Engineer: The target is a plasmid stabilization system protein from the unclassified Parcubacteria group.

Target sequence: MAKWTIILSPLAIGHFNDLQPKQRQIIAHAIDRMHDNPFIGDVKALQGKEWKGRYRKRVGRFRIIFIPYQKILHIKISAIVMRSEQTYW

Starting binder sequence: DEETKRIIKVLDFAENQLYTLVDILDEDDGGSGKNAVALKTVLDTAQSIDTAVDRLEEYLKRQQQ

Backbone model:
């Protein structure tokens, strides 16, 4: 099976480190599964073009924004963000 | 309905453009913090669009039931 190398941007590292412990475990598990296949689950291509571009993976109230580089089997995680209404429910 | 699907496509494109700007600002920032306010502003806007898309997609799903 192909394994993807996951790289977090400086911004995404900050987002990950700011997560509450329980949420950090959930997001870390989701990222760990991306090593095997980043496109499984609630994943949508945001860019309208082909095999290349930006994707959004939904994990609960969080979104993992990532860019695949298929040529070298790398995934760059650009941001780990929460829906704007998280604080209310 | 086709209008809602069209709206979603436009919002997805806008969301992608905002995250592209995030990548540019993050790289230009270089860890200095000089773009912190702009980054937060752009990220918050992208999150609002994402929420709107979620609501529209739920609406379409219920319409097809």
């Amino acid at each position: 099976m192909a394994k993807w190398t996951i790289i977090l941007s400086p911004l995404a590292i900050g987002h990950f480190n700011d997560l509450q412990p329980k949420q950090r475990q959930i997001i870390a598990h989701a990222i760990d599964r991306m090593h095997d296949n980043p496109f499984i689950g609630d994943v949508k291509a945001l860019q309208g073009k082909e095999w290349k571009g930006r994707y959004r993976k939904r994990v609960g109230r969080f979104r993992i924004i990532f860019i695949p580089y298929q040529k070298i089997l790398h995934i760059k995680i650009s941001a780990i963000v929460m829906r704007s209404e998280q604080t209310y429910w | 309905d086709e209008e809602t699907k069209r709206i979603i496509k436009v919002l997805d494109f806008a969301e992608n453009q905002l995250y592209t700007l995030v990548d540019i600002l993050d790289e230009d920032d270089g860890g200095s913090g000089k773009n912190a306010v702009a980054l937060k502003t752009v990220l918050d806007t992208a999150q609002s669009i994402d929420t709107a898309v979620d609501r529209l997609e739920e609406y379409l799903k219920r319409q097809q039931q």

All structures and effects on binding are computed predictions, with no experimental test behind them.

The first variant makes Asn16Val, Thr20Ala and Val22Leu in binder helix 1. Asn16 and Thr20 hydrogen-bond to target Arg54, Asn16 also rests against target Leu46 and Gln47, and Val22 grazes target Leu11. What happens?

Analyst: Predicted affinity is much lower, and no reliable binding pose emerges. Losing both polar partners of target Arg54 may be responsible. The starting design remains the baseline.

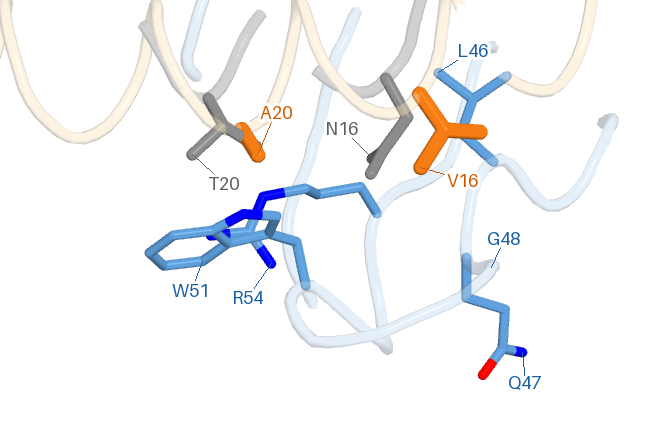
Binder Asn16Val and Thr20Ala near target Leu46, Gln47 and Arg54, with old side chains gray, new ones orange and target residues blue. These views use one predicted model apiece and draw its polar contacts as dashes; only those that persist from model to model count as bonds in the text.

Engineer: Next come Asp23Tyr, Asp26Pro and Glu57Gln. Asp23 bonds with target Arg54 and Ser78, Asp26 with the backbone of target Leu11, and Glu57, in helix 2, with target Lys44.

Analyst: The modelled interface deteriorates sharply, leaving the binder's placement uncertain. Two salt-bridging charges disappear, and proline may also distort helix 1.

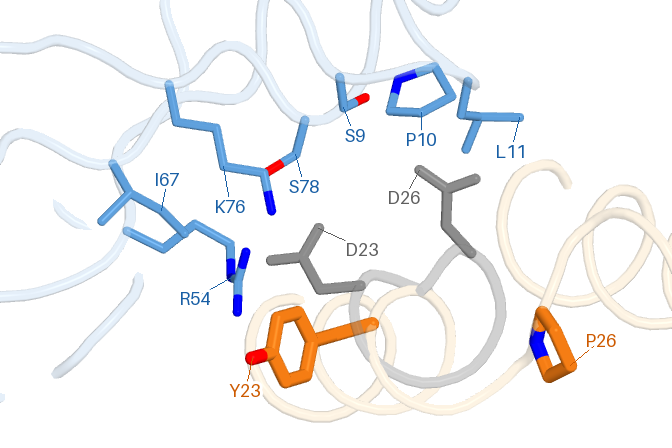
Asp23Tyr and Asp26Pro overlaid on the baseline pose, near target Leu11, Arg54 and Ser78.

Engineer: What about Glu15Gln, Asn16Glu, Tyr19Phe and Gln47Asp? The first three positions contact target Leu46, with Tyr19 also against target Arg54 and Ile65. Binder Gln47 meets target Val81 and the Met82 backbone.

Analyst: Predicted affinity is far lower. Without a trustworthy pose, contacts cannot show whether the rearranged charges or the missing tyrosine hydroxyl matter.

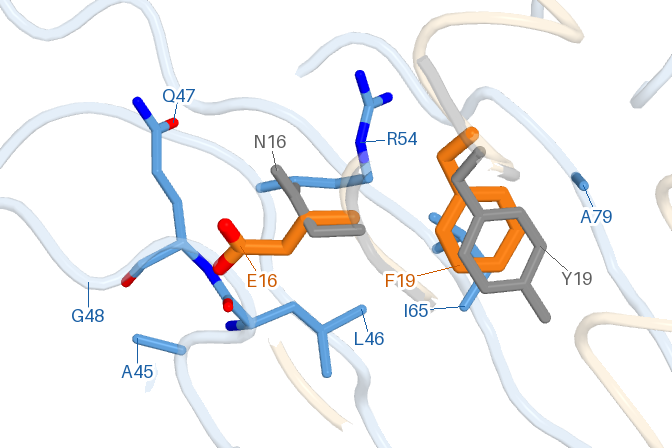
Tyr19Phe and Asn16Glu overlaid on the baseline pose, near target Leu46, Arg54 and Ile65.

Engineer: And Asp26Leu alone? The aspartate lies against target Leu11 and hydrogen-bonds to its backbone.

Analyst: The modelled interface deteriorates greatly, with no dependable pose. Target Leu11 sits near the start of a helix, where exposed backbone amides generally welcome a carboxylate. Leucine cannot accept that hydrogen bond, which probably explains the loss.

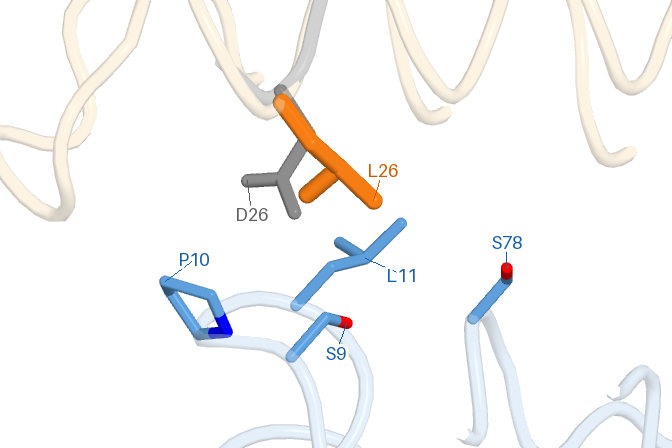
Asp26Leu overlaid on the baseline pose, near target Ser9, Pro10 and Leu11.

Engineer: Now take Val22Leu, Leu39Gly, Val42Ile and Arg55Tyr. Leu39 rests on target Leu11, which Val22 only brushes. Val42 has no consistent partner, and Arg55 grazes target Glu85.

Analyst: Predicted affinity is much lower, and the pose is unresolved. Glycine removes a hydrophobic side chain and may loosen helix 2, though its effect is not isolated.

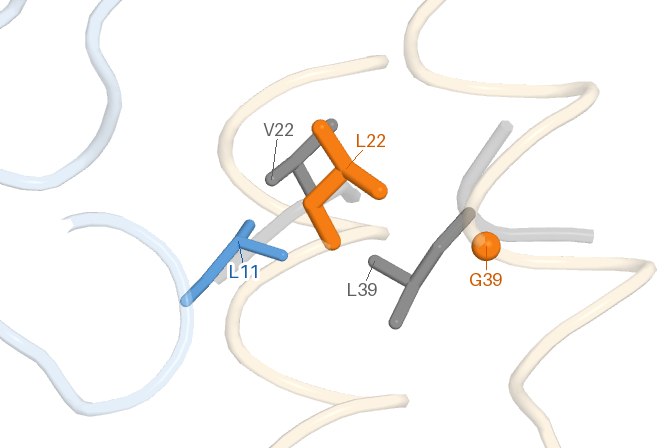
Val22Leu and Leu39Gly beside target Leu11.

Engineer: How do Asp12Thr, Phe13Ile and Leu39Phe fare? Asp12 forms a salt bridge with target Lys44, Phe13 skims target Leu46, and Leu39 contacts target Leu11.

Analyst: They give far lower predicted affinity and no credible placement. The lost charge pair or crowding by the new ring could contribute.

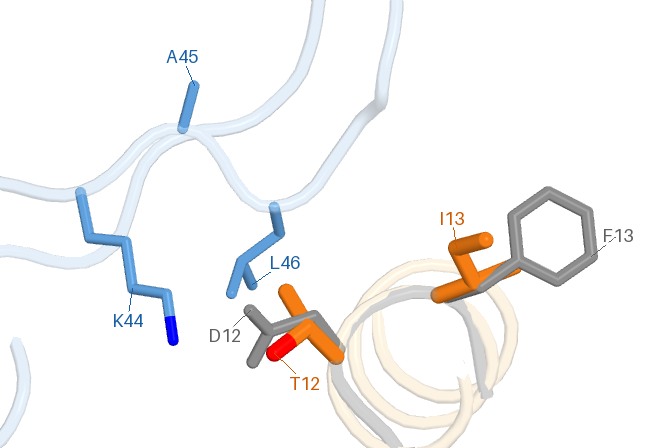
Asp12Thr and Phe13Ile overlaid on the baseline pose, near target Lys44 and Leu46.

Engineer: Consider Ile8Arg, Asp23Gln and Asp26Ser. Ile8 just reaches target Lys44, while the aspartates hold target Arg54, Ser78 and Leu11.

Analyst: The modelled interface deteriorates severely, and no pose is convincing. Glutamine and serine can hydrogen-bond, but may be poor substitutes for charged groups here. Arginine might also repel target Lys44.

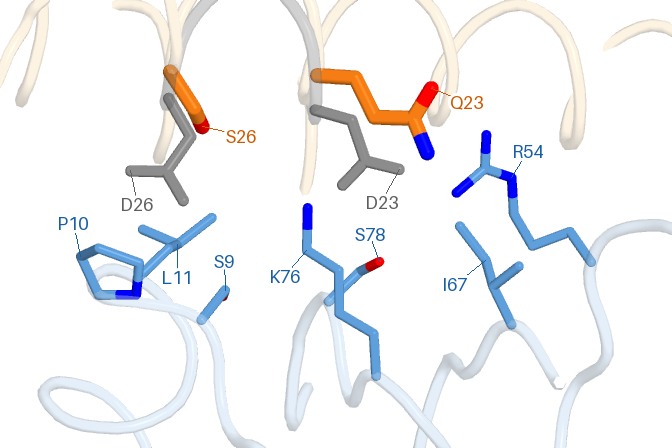
Asp23Gln and Asp26Ser overlaid on the baseline pose, near target Leu11, Arg54 and Ser78.

Engineer: Next are Glu15Leu, Asn16Asp, Gln47Ser and Asp54Ile. Glu15 and Asn16 touch target Leu46, binder Gln47 meets target Val81 and Met82, and Asp54 pairs with target Arg63 and Arg83.

Analyst: Predicted affinity is much lower, with the binding geometry uncertain. One plausible cost is putting a hydrophobic side chain where an acid balances two arginines.

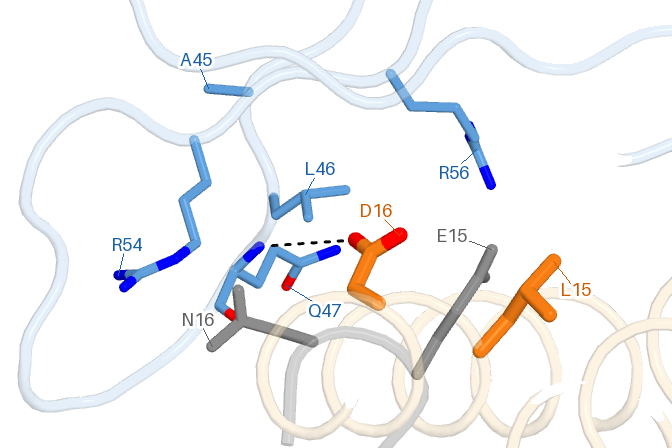
Asn16Asp and Glu15Leu near target Leu46, Arg54 and Arg56.

Engineer: What does Ser48Thr do alone? This helix 2 serine has no lasting target contact.

Analyst: Predicted affinity is lower, so the starting design is still the baseline. Thr48 brushes target Ser84 and Gln86, binder Leu43 shifts from target Leu11 to Val81, and binder Asp54 gains a salt bridge to target Arg56. These contacts do not readily explain the decline.

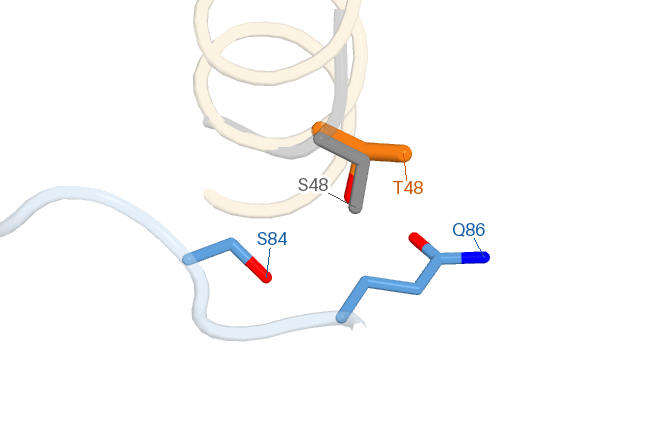
Ser48Thr near target Ser84 and Gln86.

Engineer: And Asn16Gly, Asp26Ile, Leu43Gln and Asp54Phe? Asn16 bonds to target Arg54, Asp26 and Leu43 touch target Leu11, and Asp54 bridges target Arg63 and Arg83.

Analyst: The modelled interface deteriorates greatly and has no reliable arrangement. Stripping polar contacts from both helices is a likely cause.

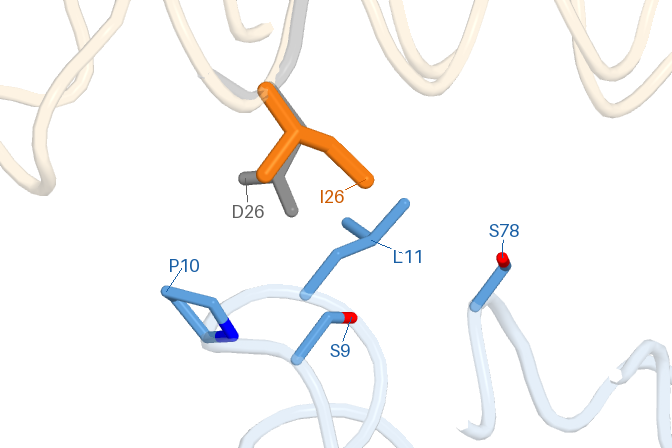
Asp26Ile overlaid on the baseline pose, near target Ser9, Pro10 and Leu11.

Engineer: Now take Asp12Ser, Gln47Asp and Asp50Ala. Asp12 pairs with target Lys44, binder Gln47 contacts target Val81 and Met82, and Asp50 forms salt bridges with target Arg56 and Arg63.

Analyst: Predicted affinity is higher, and this variant becomes the baseline. Ser12 hydrogen-bonds to the backbone of target Gln47. Binder Asp47 pairs with target Arg63 and bonds to both side chain and backbone of target Ser84, while Ala50 nestles against target Arg56 and Arg63. Binder Leu43 moves to target Val81, and binder Asp54 gains target Arg56.

Moving the acid from position 50 to 47 may let it serve both the arginine and the neighbouring loop. Still, Gln47Asp also appears in an earlier losing combination, and no replacement earns the credit alone.

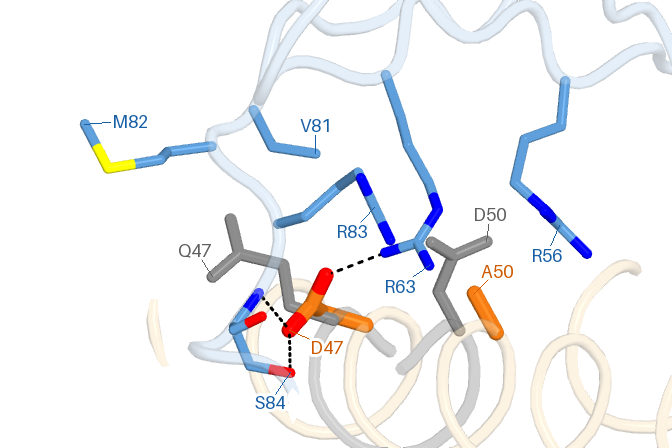
Gln47Asp and Asp50Ala near target Arg56, Arg63 and Ser84.

Engineer: What follows from Ser12Thr, Phe13Met, Asp23Asn and Ala50Ser? Ser12 and Phe13 touch target Gln47, Asp23 bonds with target Arg54 and Ser78, and Ala50 meets target Arg56 and Arg63.

Analyst: Predicted affinity is far lower, without a clear pose. Asparagine keeps roughly the shape of Asp23, so the missing charge is a suspect, although the other replacements could matter too.

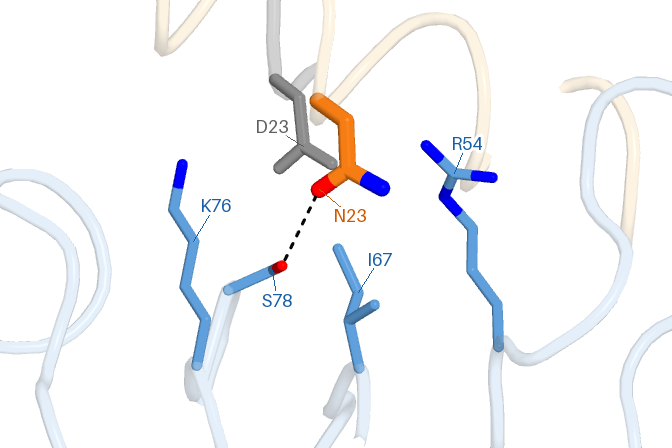
Asp23Asn near target Arg54, Lys76 and Ser78.

Engineer: What about Ser48Thr on this baseline? The serine again lacks a regular partner.

Analyst: The modelled interface improves, and Thr48 joins the baseline. It has no persistent target contact either, so contacts offer no explanation. The opposite outcomes of one replacement suggest that its value depends on the surrounding sequence.

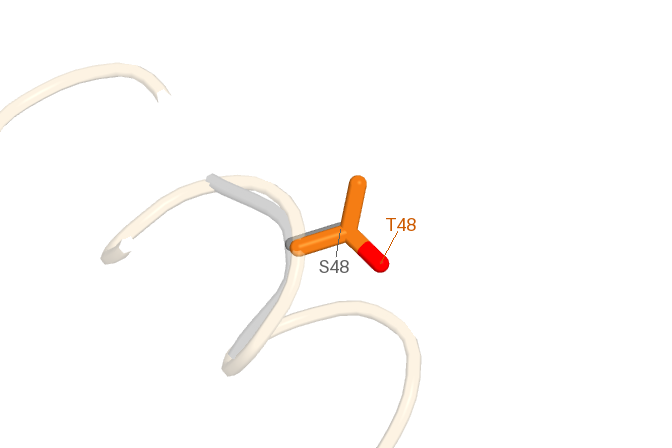
Ser48Thr, with no target residue close enough to be drawn.

Engineer: Next come Asp44Ala, Thr48Val, Arg55Lys and Glu57Asp, all in helix 2. Asp44 and Thr48 have no stable partners, Arg55 rests on target Gln86, and Glu57 pairs with target Lys44.

Analyst: Predicted affinity is higher, and all four enter the baseline. Val48 and Lys55 lie against target Trp89, and Asp57 keeps the salt bridge. Binder Ser12 gains contact with target Leu46, while binder Phe13 leaves target Gly48. Valine and the hydrocarbon stretch of lysine plausibly give the tryptophan ring a nonpolar surface, though their contributions are not separated.

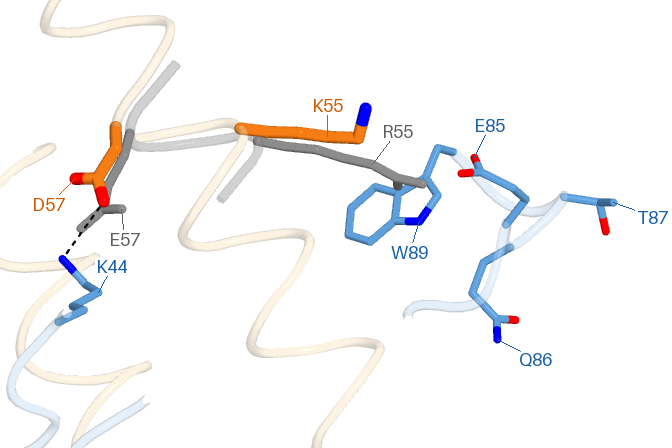
Arg55Lys and Glu57Asp near target Lys44, Gln86 and Trp89.

Engineer: How about Tyr19Leu, Val22Ile, Leu39Gln and Thr51Val? Tyr19 covers target Leu46, Arg54 and Ile65. Leu39 and, faintly, Val22 touch target Leu11. Thr51 hydrogen-bonds to target Arg63 and contacts target Trp89.

Analyst: The modelled interface deteriorates sharply. Leu19 misses target Leu46, Gln39 and Ile22 only skim target Leu11, and Val51 keeps the tryptophan contact but loses the hydrogen bond. Thinner packing and that missing bond probably outweigh new bonds from binder Ser12 and Asn16 to the target Gln47 backbone.

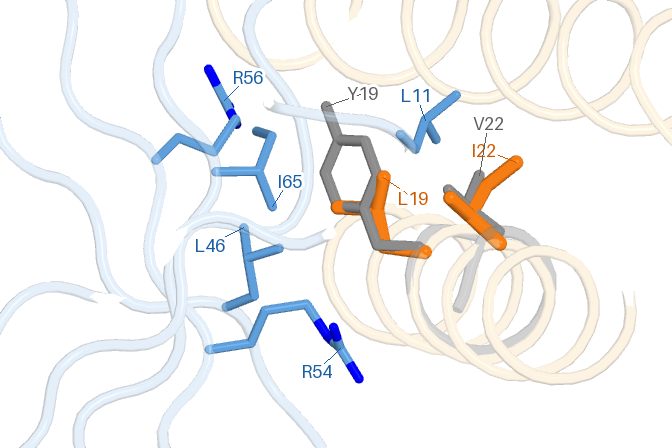
Tyr19Leu and Val22Ile near target Leu11, Leu46, Arg54 and Ile65.

Engineer: Consider Leu39Arg, Leu43Lys and Asp54Glu. The leucines sit on target Leu11 and Val81, respectively, and Asp54 bridges target Arg56 and Arg63.

Analyst: Predicted affinity is much lower, and the binder cannot be placed reliably. Positive charges probably suit neither those hydrophobic partners nor this arginine-rich face, and the longer glutamate may also fit poorly.

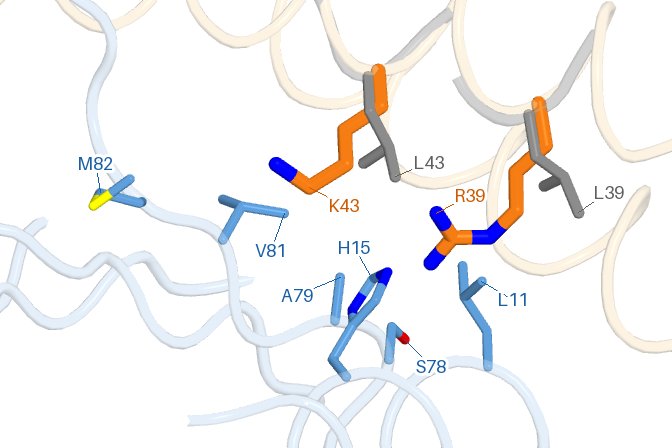
Leu43Lys and Leu39Arg overlaid on the baseline pose, near target Leu11, His15 and Val81.

Engineer: And Asp47Gln, Val48Thr, Ala50Glu and Lys55Tyr? Asp47 bonds with target Arg63 and Ser84, Ala50 touches target Arg56 and Arg63, and Val48 and Lys55 contact target Trp89.

Analyst: The modelled interface deteriorates greatly. Glu50 forms salt bridges with target Arg56, Arg58 and Arg63, but binder Gln47 returns to target Val81 and Met82, and Thr48 and Tyr55 miss the tryptophan. Binder Glu15 also loses target Arg56, and binder Tyr19 loses target Leu46. The new charge pairs apparently cannot offset those losses.

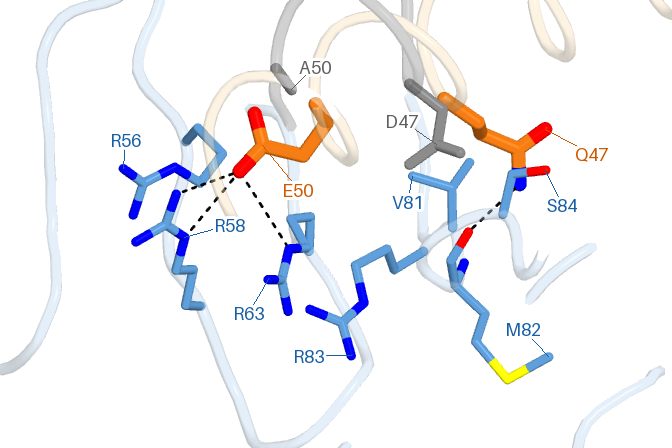
Asp47Gln and Ala50Glu near target Arg56, Arg58, Arg63 and Ser84.

Engineer: What does Asn16Glu do alone? The asparagine touches target Leu46 and hydrogen-bonds to target Arg54.

Analyst: Predicted affinity is lower. Glu16 makes a salt bridge with target Arg54 and lies against target Leu46 and Gln47, so the contacts do not account for it. Possibly, partly burying a charge costs more than the pairing returns.

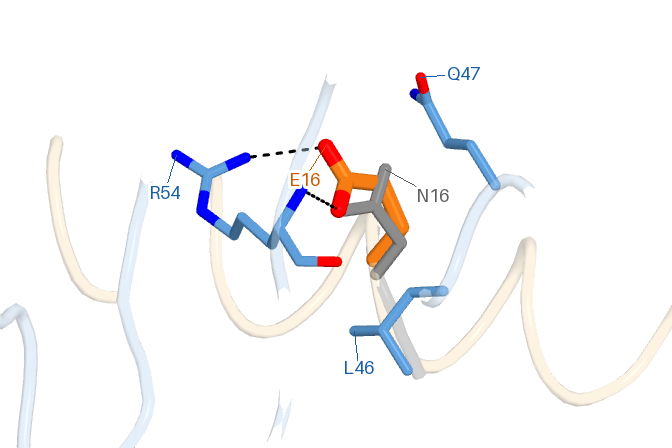
Asn16Glu near target Leu46, Gln47 and Arg54.

Engineer: Now take Asp26Asn, Leu39Phe, Val48Thr and Ala52Val. Asp26 bonds to target Ser9 and the Leu11 backbone, Leu39 touches target Leu11, and Val48 and Ala52 meet target Trp89.

Analyst: Predicted affinity is far lower, with no dependable pose, and the baseline stands. Neutralizing Asp26 may weaken its hold on the start of the target helix, while the other replacements could disturb nonpolar packing.

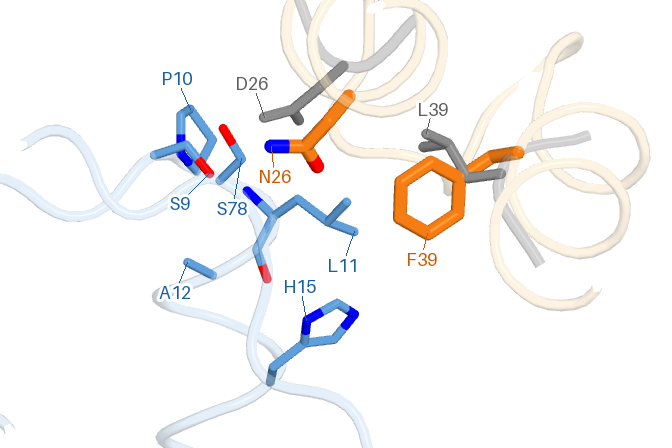
Asp26Asn and Leu39Phe overlaid on the baseline pose, near target Ser9, Pro10, Leu11 and His15.

Engineer: Which design is best overall?

Analyst: It carries Asp12Ser, Asp44Ala, Gln47Asp, Ser48Val, Asp50Ala, Arg55Lys and Glu57Asp. Its predicted affinity is much higher than the starting design's, and its interface is modelled with confidence.

Final binder sequence: DEETKRIIKVLSFAENQLYTLVDILDEDDGGSGKNAVALKTVLATADVIATAVDKLDEYLKRQQQ

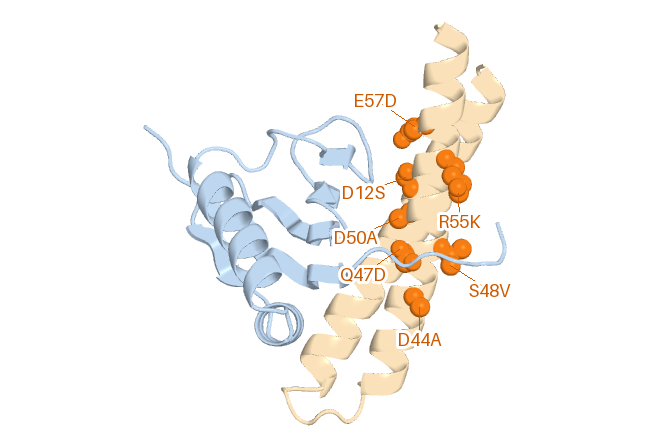
The final complex, with the target pale blue, the binder pale orange and side chains that differ from the start as orange spheres.

Engineer: What does this target want from a binder?

Analyst: The predictions favor well-placed acids. Binder Asp26, at target Ser9 and Leu11, has the most direct support. Evidence from combined replacements points to binder Asp23 at target Arg54, Asp47 at target Arg63 and Ser84, Asp54 at target Arg56 and Arg63, and an acid at position 57 facing target Lys44.

Between them, the models favor neutral hydrogen-bonding side chains at binder positions 16, 20 and 51, and a small alanine at 50. Packing comes from binder Tyr19 across target Leu46 and Ile65, leucines 39 and 43 on target Leu11 and Val81, and binder Val48, Thr51, Ala52 and Lys55 around target Trp89.

They argue against neutralizing binder Asp23 or Asp26, shrinking Tyr19, or making those leucines polar or positive. An extra salt bridge is no guarantee either: variants with glutamate at binder position 16 or 50 can add charge pairs and still have lower predicted affinity.